Designing a minibinder for a DUF2383 domain-containing protein

The target is a DUF2383 domain-containing protein from Myxococcota: MQNVQVTRTTAGNEIDQLNSFLRGEISAVETYRQVIDRLGSLPEAAELRDCMRSHEHRVMRLREEIQRRGGTAAESSGPWGAFVKMIEGGAKAFGPKAAIAVLEQGEDHGRNDYQRDLGALSREGKILVEQYLLPEQLRTHAVISRLKRMLP

The starting minibinder: MKQKYKDMLAVNLAKVAIPVGDMGEKIYSRKEAGKPPFTTKELLALYLEAREKAKVAIAAIGEILKEAAEYDKATGEN

Structure prediction before any mutation:
């Protein structure tokens, strides 16, 4: 009885935090897709697709981890959908540098999330962030920052 | 509108949208957790934080549009 209540409370808090990360990652995939649809003919598109694949893999890993803990994985970006729709509506008008700068804003936010929002996580959840999610976030952030600096 | 103003708008709109989205995520996450809704005091604090993070970008959007309008008038571009 006590173990079931403690498990639901602690596991529930972790599942909620993992789902918050997941909604953010889903929005990142959608945002990358919109930018790539606009810029797909440019040489930069290959690295953008690589960054999108990193976010897609993070989505799949987060879903797996939530399901392993008995949770229900988010299927949408939730409130971040408004941000994605703004990008979708504006992507055709953006120059390449501005589109990449917008992606960088999302990468900054994701990095901040993975550096700060660890309090609800179990030891295994912290390991997932520290050994996978954050290193991949830092990598895609660095790629996007470099692409932004290389564009006129 | 000249491309540089469109680009500057895009960046600053993202700078507004992200703090607002973060506030929305906190509210959404609390509801999904089955916790009591944020109190009015807590919502005010979340709003003030989001407003402060967006404040510079909102002001920048106003200046960008003023400059773009002056450029359009001077050049006949629309």
């Amino acid at each position: 009885m006590q173990n079931v209540q403690v498990t639901r409370t602690t596991a529930g808090n972790e599942i909620d935090q993992l789902n918050s990360f997941l909604r953010g990652e889903i929005s990142a995939v959608e945002t990358y897709r919109q930018v790539i649809d606009r810029l797909g003919s440019l040489p930069e598109a290959a690295e953008l697709r690589d960054c999108m694949r990193s976010h897609e893999h993070r989505v799949m890993r987060l879903r797996e981890e939530i399901q392993r803990r008995g949770g229900t994985a988010a299927e949408s970006s939730g409130p971040w959908g408004a941000f994605v729709k703004m990008i979708e509506g504006g992507a055709k008008a953006f120059g390449p540098k501005a589109a990449i700068a917008v992606l960088e804003q999302g990468e900054d936010h994701g990095r901040n999330d993975y550096q700060r929002d660890l309090g609800a996580l179990s030891r295994e959840g912290k390991i997932l962030v520290e050994q996978y999610l954050l290193p991949e976030q830092l990598r895609t952030h660095a790629v996007i920052s470099r692409l932004k600096r290389m564009l006129p | 509108m000249k491309q540089k103003y469109k680009d500057m708008l895009a960046v600053n709109l993202a700078k507004v949208a992200i703090p607002v989205g973060d506030m929305g995520e906190k509210i959404y996450s609390r509801k999904e957790a089955g916790k009591p809704p944020f109190t009015t005091k807590e919502l005010l604090a979340l709003y003030l934080e989001a407003r402060e993070k967006a404040k510079v970008a909102i002001a920048a959007i106003g200046e960008i549009l003023k400059e773009a309008a002056e450029y359009d008038k001077a050049t006949g571009e629309n």

Every structure and binding outcome here is a computed prediction, with no experimental measurement behind it.

1. Is the binder swap A10Y a help, a hindrance or neither for binding? Prediction: neither, really. In the binder's first helix, A10 touches the target's F94. Tyrosine also reaches target I87, G90 and V102 and hydrogen bonds to the I87 backbone, yet the added contacts bring no clear gain. The starting design remains the baseline, the best design so far, from which each mutant is made.

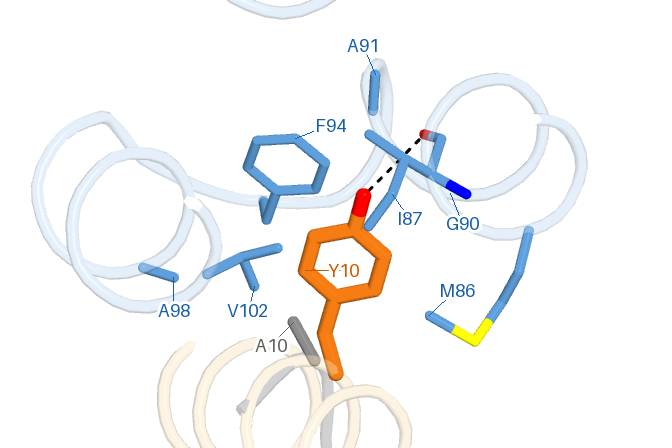
A10Y near target M86, I87, F94 and V102, with the old side chain gray, the new one orange and target residues blue. Only one of the repeated predictions is pictured each time, with dashes for its possible hydrogen bonds; only those that persist from model to model count as bonds in the text.

2. What is the binding verdict on N78Q? Prediction: indifferent, with no real change. The binder's last residue lies in a loop, and neither amide side chain keeps a lasting contact with the target. The baseline stays.

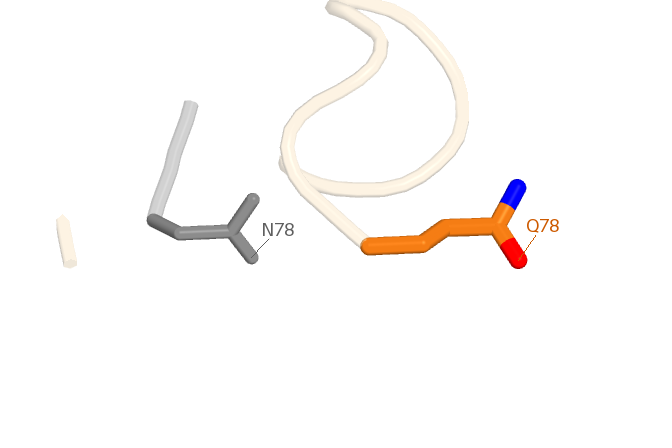
N78Q, with the old binder laid onto the new pose and no target residue close enough to draw.

3. Does the G24I mutant bind at least as well as the baseline? Prediction: yes, and it surpasses it. Glycine in the first helix only grazes the target's P79, whereas isoleucine rests against it. Covering the nonpolar proline ring may explain the gain, as may replacing a flexible glycine within a helix. G24I is carried forward.

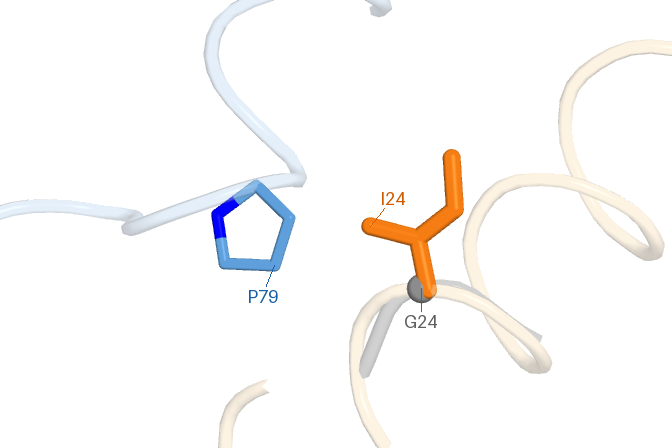
G24I beside target P79.

4. Does D7P help binding, hinder it or do neither? Prediction: it hinders it greatly. The binder's D7 hydrogen bonds to the backbone of target G95 and touches A98, while proline meets target K97 instead. Contacts shift along the first helix, and binder Q3 loses its hydrogen bond to target A93. Proline lacks a backbone amide hydrogen and probably distorts this helix. The swap is dropped.

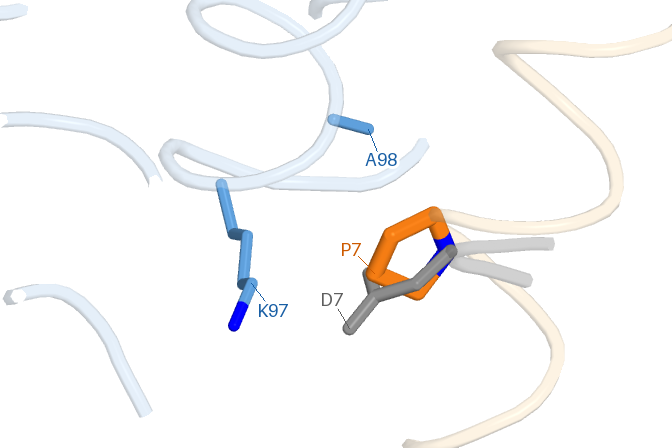
D7P near target K97 and A98, with the old binder laid onto the new pose.

5. What is the verdict on K6F, S29V and K35H together? Prediction: unfavorable, with much weaker binding. In the baseline, binder K6 brushes target A93, binder S29 skims target D16, S20 and R23, and the binder's loop residue K35 lies against target R8. The mutant cannot be placed reliably on the target, and no single swap can be blamed. None is kept.

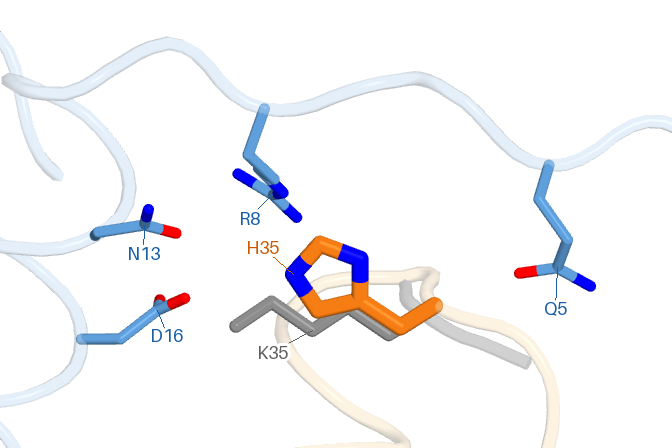
K35H near target Q5, R8, N13 and D16.

6. Does A33E at least match the baseline? Prediction: no, it falls far short. In the first helix, A33 contacts target D16 and makes a backbone hydrogen bond to target R8. Glutamate would bring bulk and a negative charge next to that aspartate. Crowding or repulsion is plausible, though the mutant has no dependable bound structure to show either. Alanine stays.

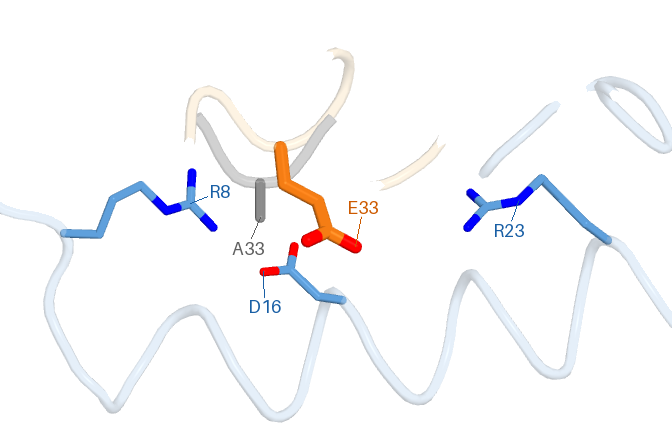
A33E near target R8, D16 and R23.

7. Is I18N a help, a hindrance or neither? Prediction: a major hindrance. The binder's I18 sits midway along the first helix, against target F83, Q105 and H109. With asparagine, no convincing complex emerges. A smaller, polar side chain probably suits this partly aromatic surface poorly, and the baseline keeps isoleucine.

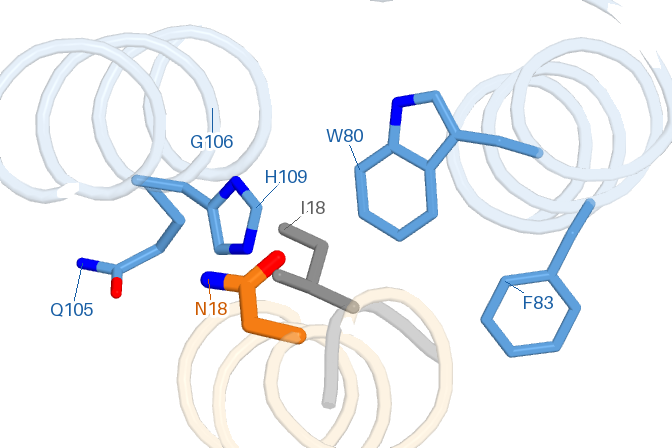
I18N among target W80, F83, Q105 and H109.

8. How does binding fare with S29N? Prediction: unfavorably, becoming much weaker. The binder's S29 makes only glancing contact with target D16, S20 and R23, and the mutant's placement is uncertain. Such light contacts do not explain so large a loss, although room for a bigger side chain may be limited. Serine stays.

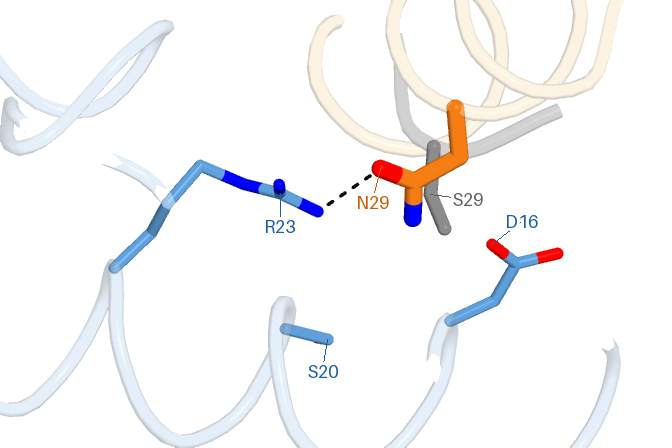
S29N near target D16, S20 and R23.

9. Does a mutant combining A10Y, A17M and G21L clear the bar set by the baseline? Prediction: yes, and it surpasses it. All three swaps enlarge side chains on the first helix. Tyrosine adds target M86, A98 and V102 to the existing F94 contact, and methionine adds target A82 to F83 and M86. Where glycine hardly reaches target W80, leucine nestles against W80, A82 and F83. Fuller coverage of this hydrophobic surface is the likely benefit, but this mutant cannot separate the contributions. All three are carried forward.

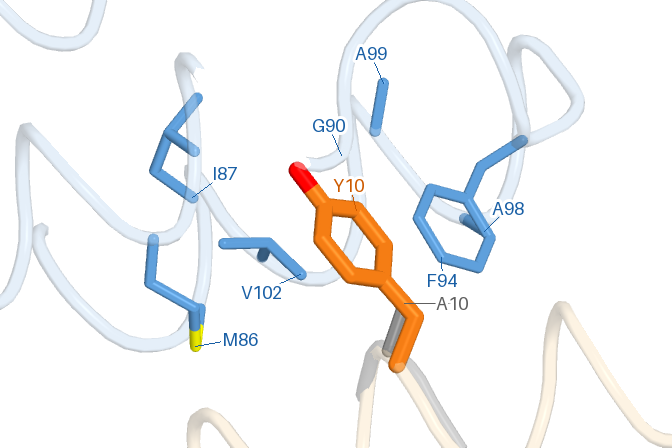
A10Y among target M86, F94, A98 and V102.

10. Does Y28R help, hinder or do neither? Prediction: it hinders binding. Late in the first helix, Y28 lies against target R23 and P79. Arginine keeps only the P79 contact, and binder M17 loses touch with target F83. An aromatic ring probably makes a better neighbor for the target's arginine than another positive charge does. Tyrosine stays.

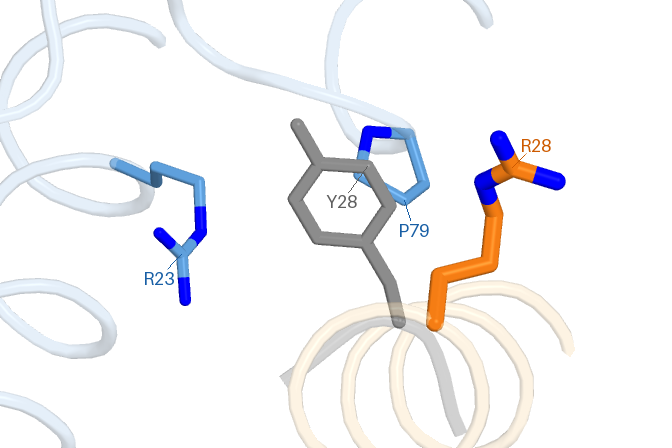
Y28R beside target R23 and P79.

11. What is the binding verdict on A33W? Prediction: unfavorable, with far weaker binding. The binder's A33 now only brushes target R8 and D16. Tryptophan presses against D16 and hydrogen bonds to it, but elsewhere binder D22 loses its salt bridge to target R116, and binder V11 and M17 lose target A101 and F83, respectively. The bulky ring may nudge the whole helix out of position. The swap is dropped.

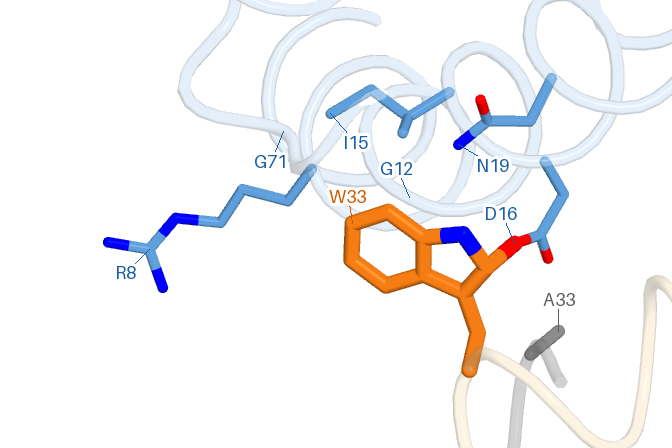
A33W near target R8, I15, D16 and N19.

12. Is the D22Q mutant at least as good as the baseline? Prediction: yes, it matches it. Both side chains reach from the first helix to target W80 and H109. Neutral glutamine gives up the salt bridge with target R116 but also removes a negative charge near target D113, so the effects may cancel. The baseline keeps D22.

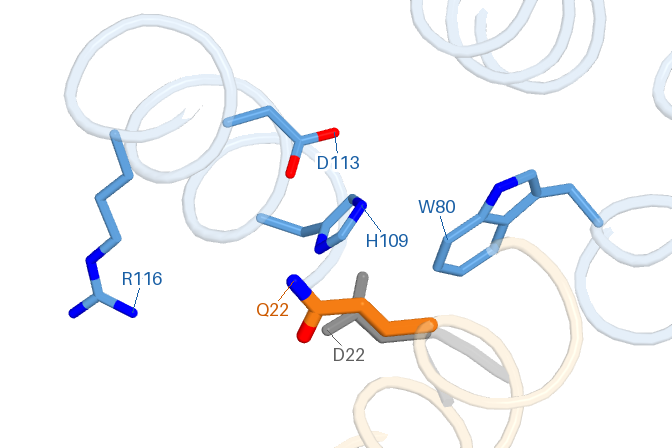
D22Q near target W80, H109, D113 and R116.

13. Is the reversal M17A a help, a hindrance or neither? Prediction: neither, really. Methionine contacts target A82, F83 and M86, while alanine just grazes M86. Those contacts appear dispensable, which suggests that the gain in mutant 9 owes more to G21L, A10Y or the pair. The baseline retains M17.

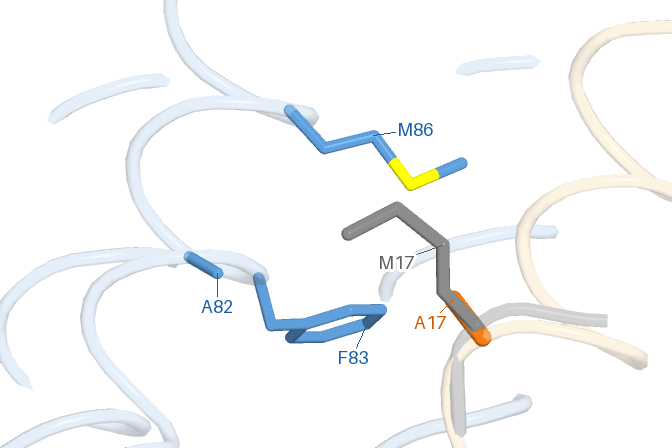
M17A beside target A82, F83 and M86.

14. How does binding fare with I24V? Prediction: no real change. Valine is one carbon smaller than isoleucine but still rests against target P79, so either branched side chain seems adequate. The binder keeps I24.

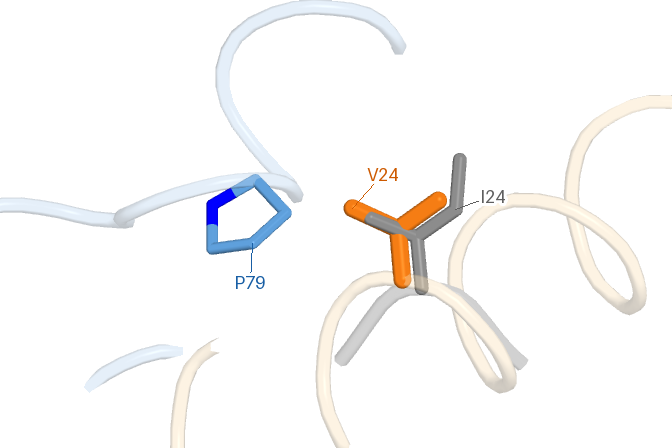
I24V beside target P79.

15. Does A33S measure up to the baseline? Prediction: yes, it comes out about level. Alanine lightly touches target R8 and D16, and serine skims only D16. Set beside the glutamate and tryptophan results, this suggests that small size is what matters at binder position 33. Alanine stays.

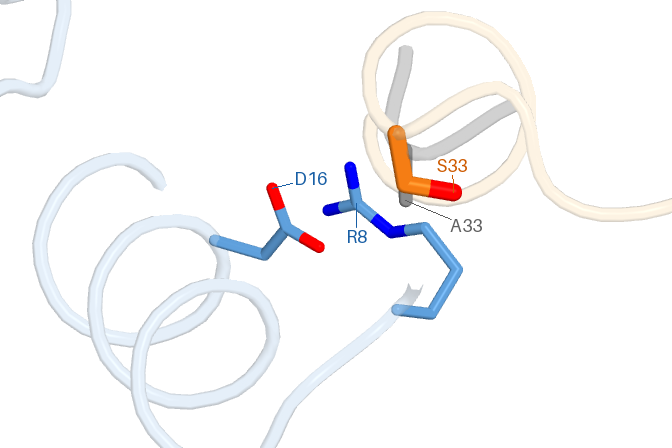
A33S near target R8 and D16.

16. Does D7I help binding, hinder it or do neither? Prediction: it helps. Isoleucine trades aspartate's hydrogen bond to the target G95 backbone, and its contact with A98, for a place against target F94. Binder Q3 also shifts from target A93 to F94, binder Y10 gains a hydrogen bond to the target M86 backbone, and binder V11 exchanges target A98 and A101 for a backbone hydrogen bond to Q105. Unlike proline, isoleucine probably offers a nonpolar surface while preserving the helix. D7I is carried forward.

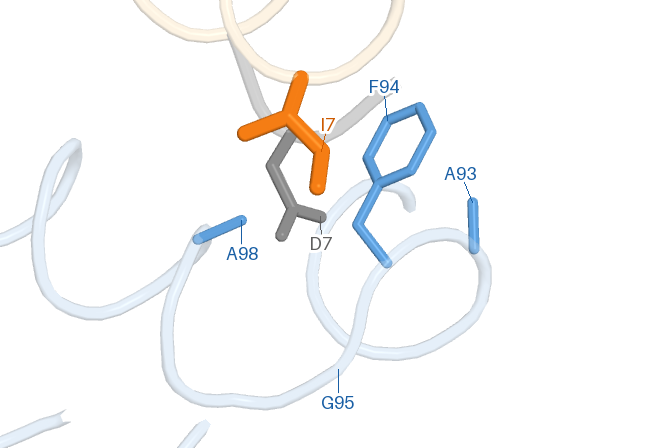
D7I near target A93, F94, G95 and A98.

17. What is the verdict on Y10Q? Prediction: unfavorable, with weaker binding. Tyrosine spans target M86, G90, F94, A98 and V102 and hydrogen bonds to the M86 backbone. Glutamine retains only F94 and A98, and binder I7 slips off target F94. A flexible, polar side chain seems a poor substitute for the broad ring at this mostly nonpolar site. Tyrosine stays.

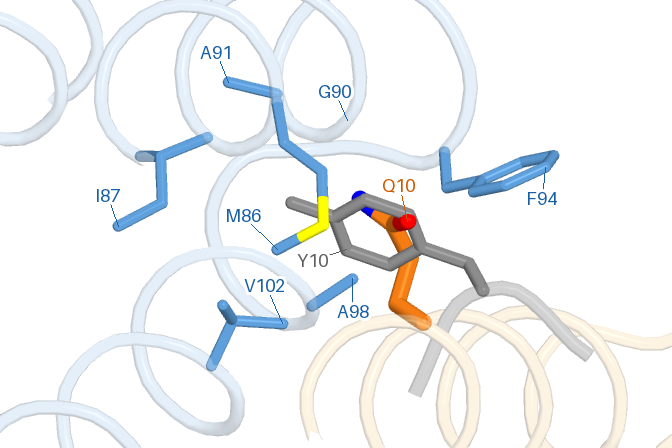
Y10Q among target M86, G90, F94, A98 and V102.

18. Does Y10V bind at least as well as the baseline? Prediction: no, it falls short. Valine keeps target F94, A98 and V102 but loses M86, G90 and the hydrogen bond, and binder I7 again leaves target F94. Nonpolar character alone appears insufficient. Since tyrosine merely equals alanine in mutant 1, the value of its reach may depend on the other swaps now present. The baseline is unchanged.

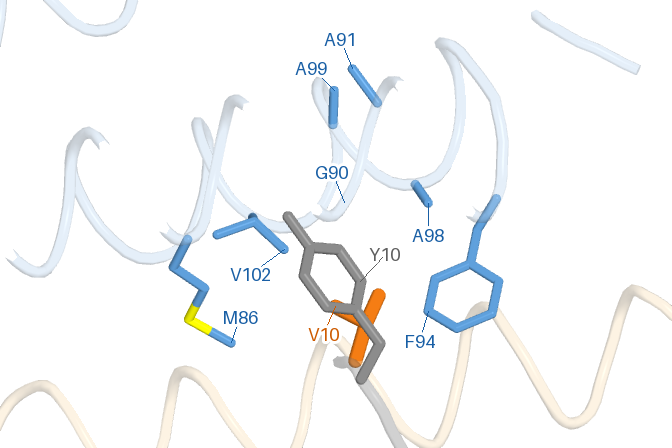
Y10V among target M86, G90, F94, A98 and V102.

19. Is the reversal I24G a help, a hindrance or neither? Prediction: neither, really. Glycine gives up most of the contact with target P79, while binder D22 gains a hydrogen bond to target H109 and binder E25 settles against target R23. Isoleucine helps in mutant 3, so later additions, perhaps the binder's nearby L21, may have made it redundant. The baseline keeps I24.

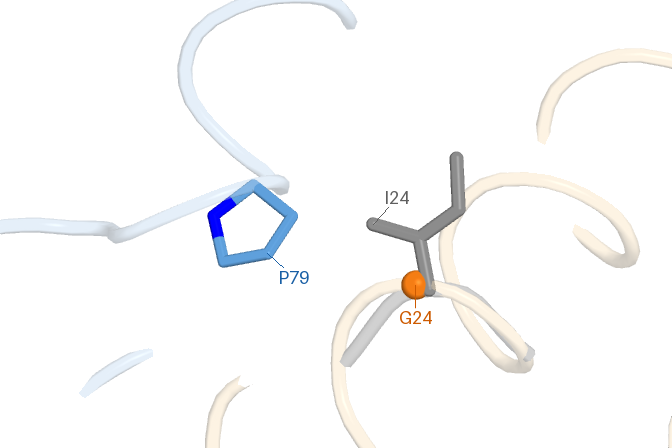
I24G beside target P79.

The best design overall is mutant 16, which carries D7I, A10Y, A17M, G21L and G24I. It is predicted to bind far better than the starting design, and its interface is modelled with confidence.

Its sequence: MKQKYKIMLYVNLAKVMIPVLDMIEKIYSRKEAGKPPFTTKELLALYLEAREKAKVAIAAIGEILKEAAEYDKATGEN

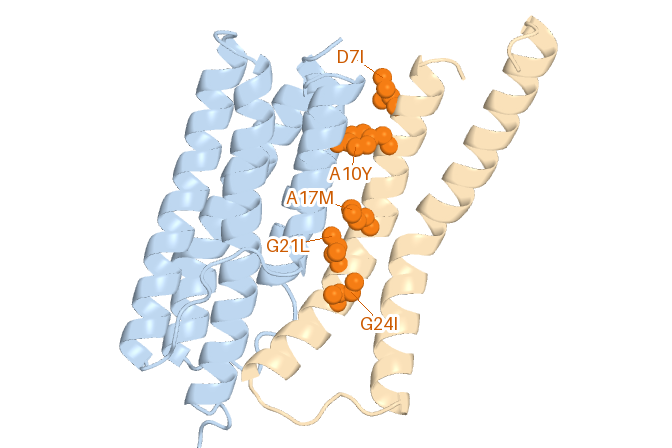
The whole final complex, with the target pale blue, the binder pale orange and side chains that differ from the start as orange spheres.

For this target, the predictions favor a binder whose first helix lays nonpolar side chains across two patches. At the patch formed by target M86, F94, A98 and V102, they favor isoleucine at binder position 7 together with tyrosine at 10, whose ring covers the surface while its hydroxyl reaches the target backbone. Around target W80 and F83, they favor isoleucine at binder position 18 and probably leucine at 21, although that leucine is never tested alone. With these in place, binder positions 17 and 24 tolerate smaller residues, and position 22 does not need its charge.

Farther along, the predictions prefer tyrosine to arginine at binder position 28, against target R23 and P79. The final model also pairs binder E25 with target S20 and R23, and binder K35 with target N13 and D16, though no mutant isolates either contribution. The predictions favor keeping serine at binder position 29 and a small residue at 33. They argue against proline at 7, glutamine or valine at 10, asparagine at 18 or 29, and glutamate or tryptophan at 33.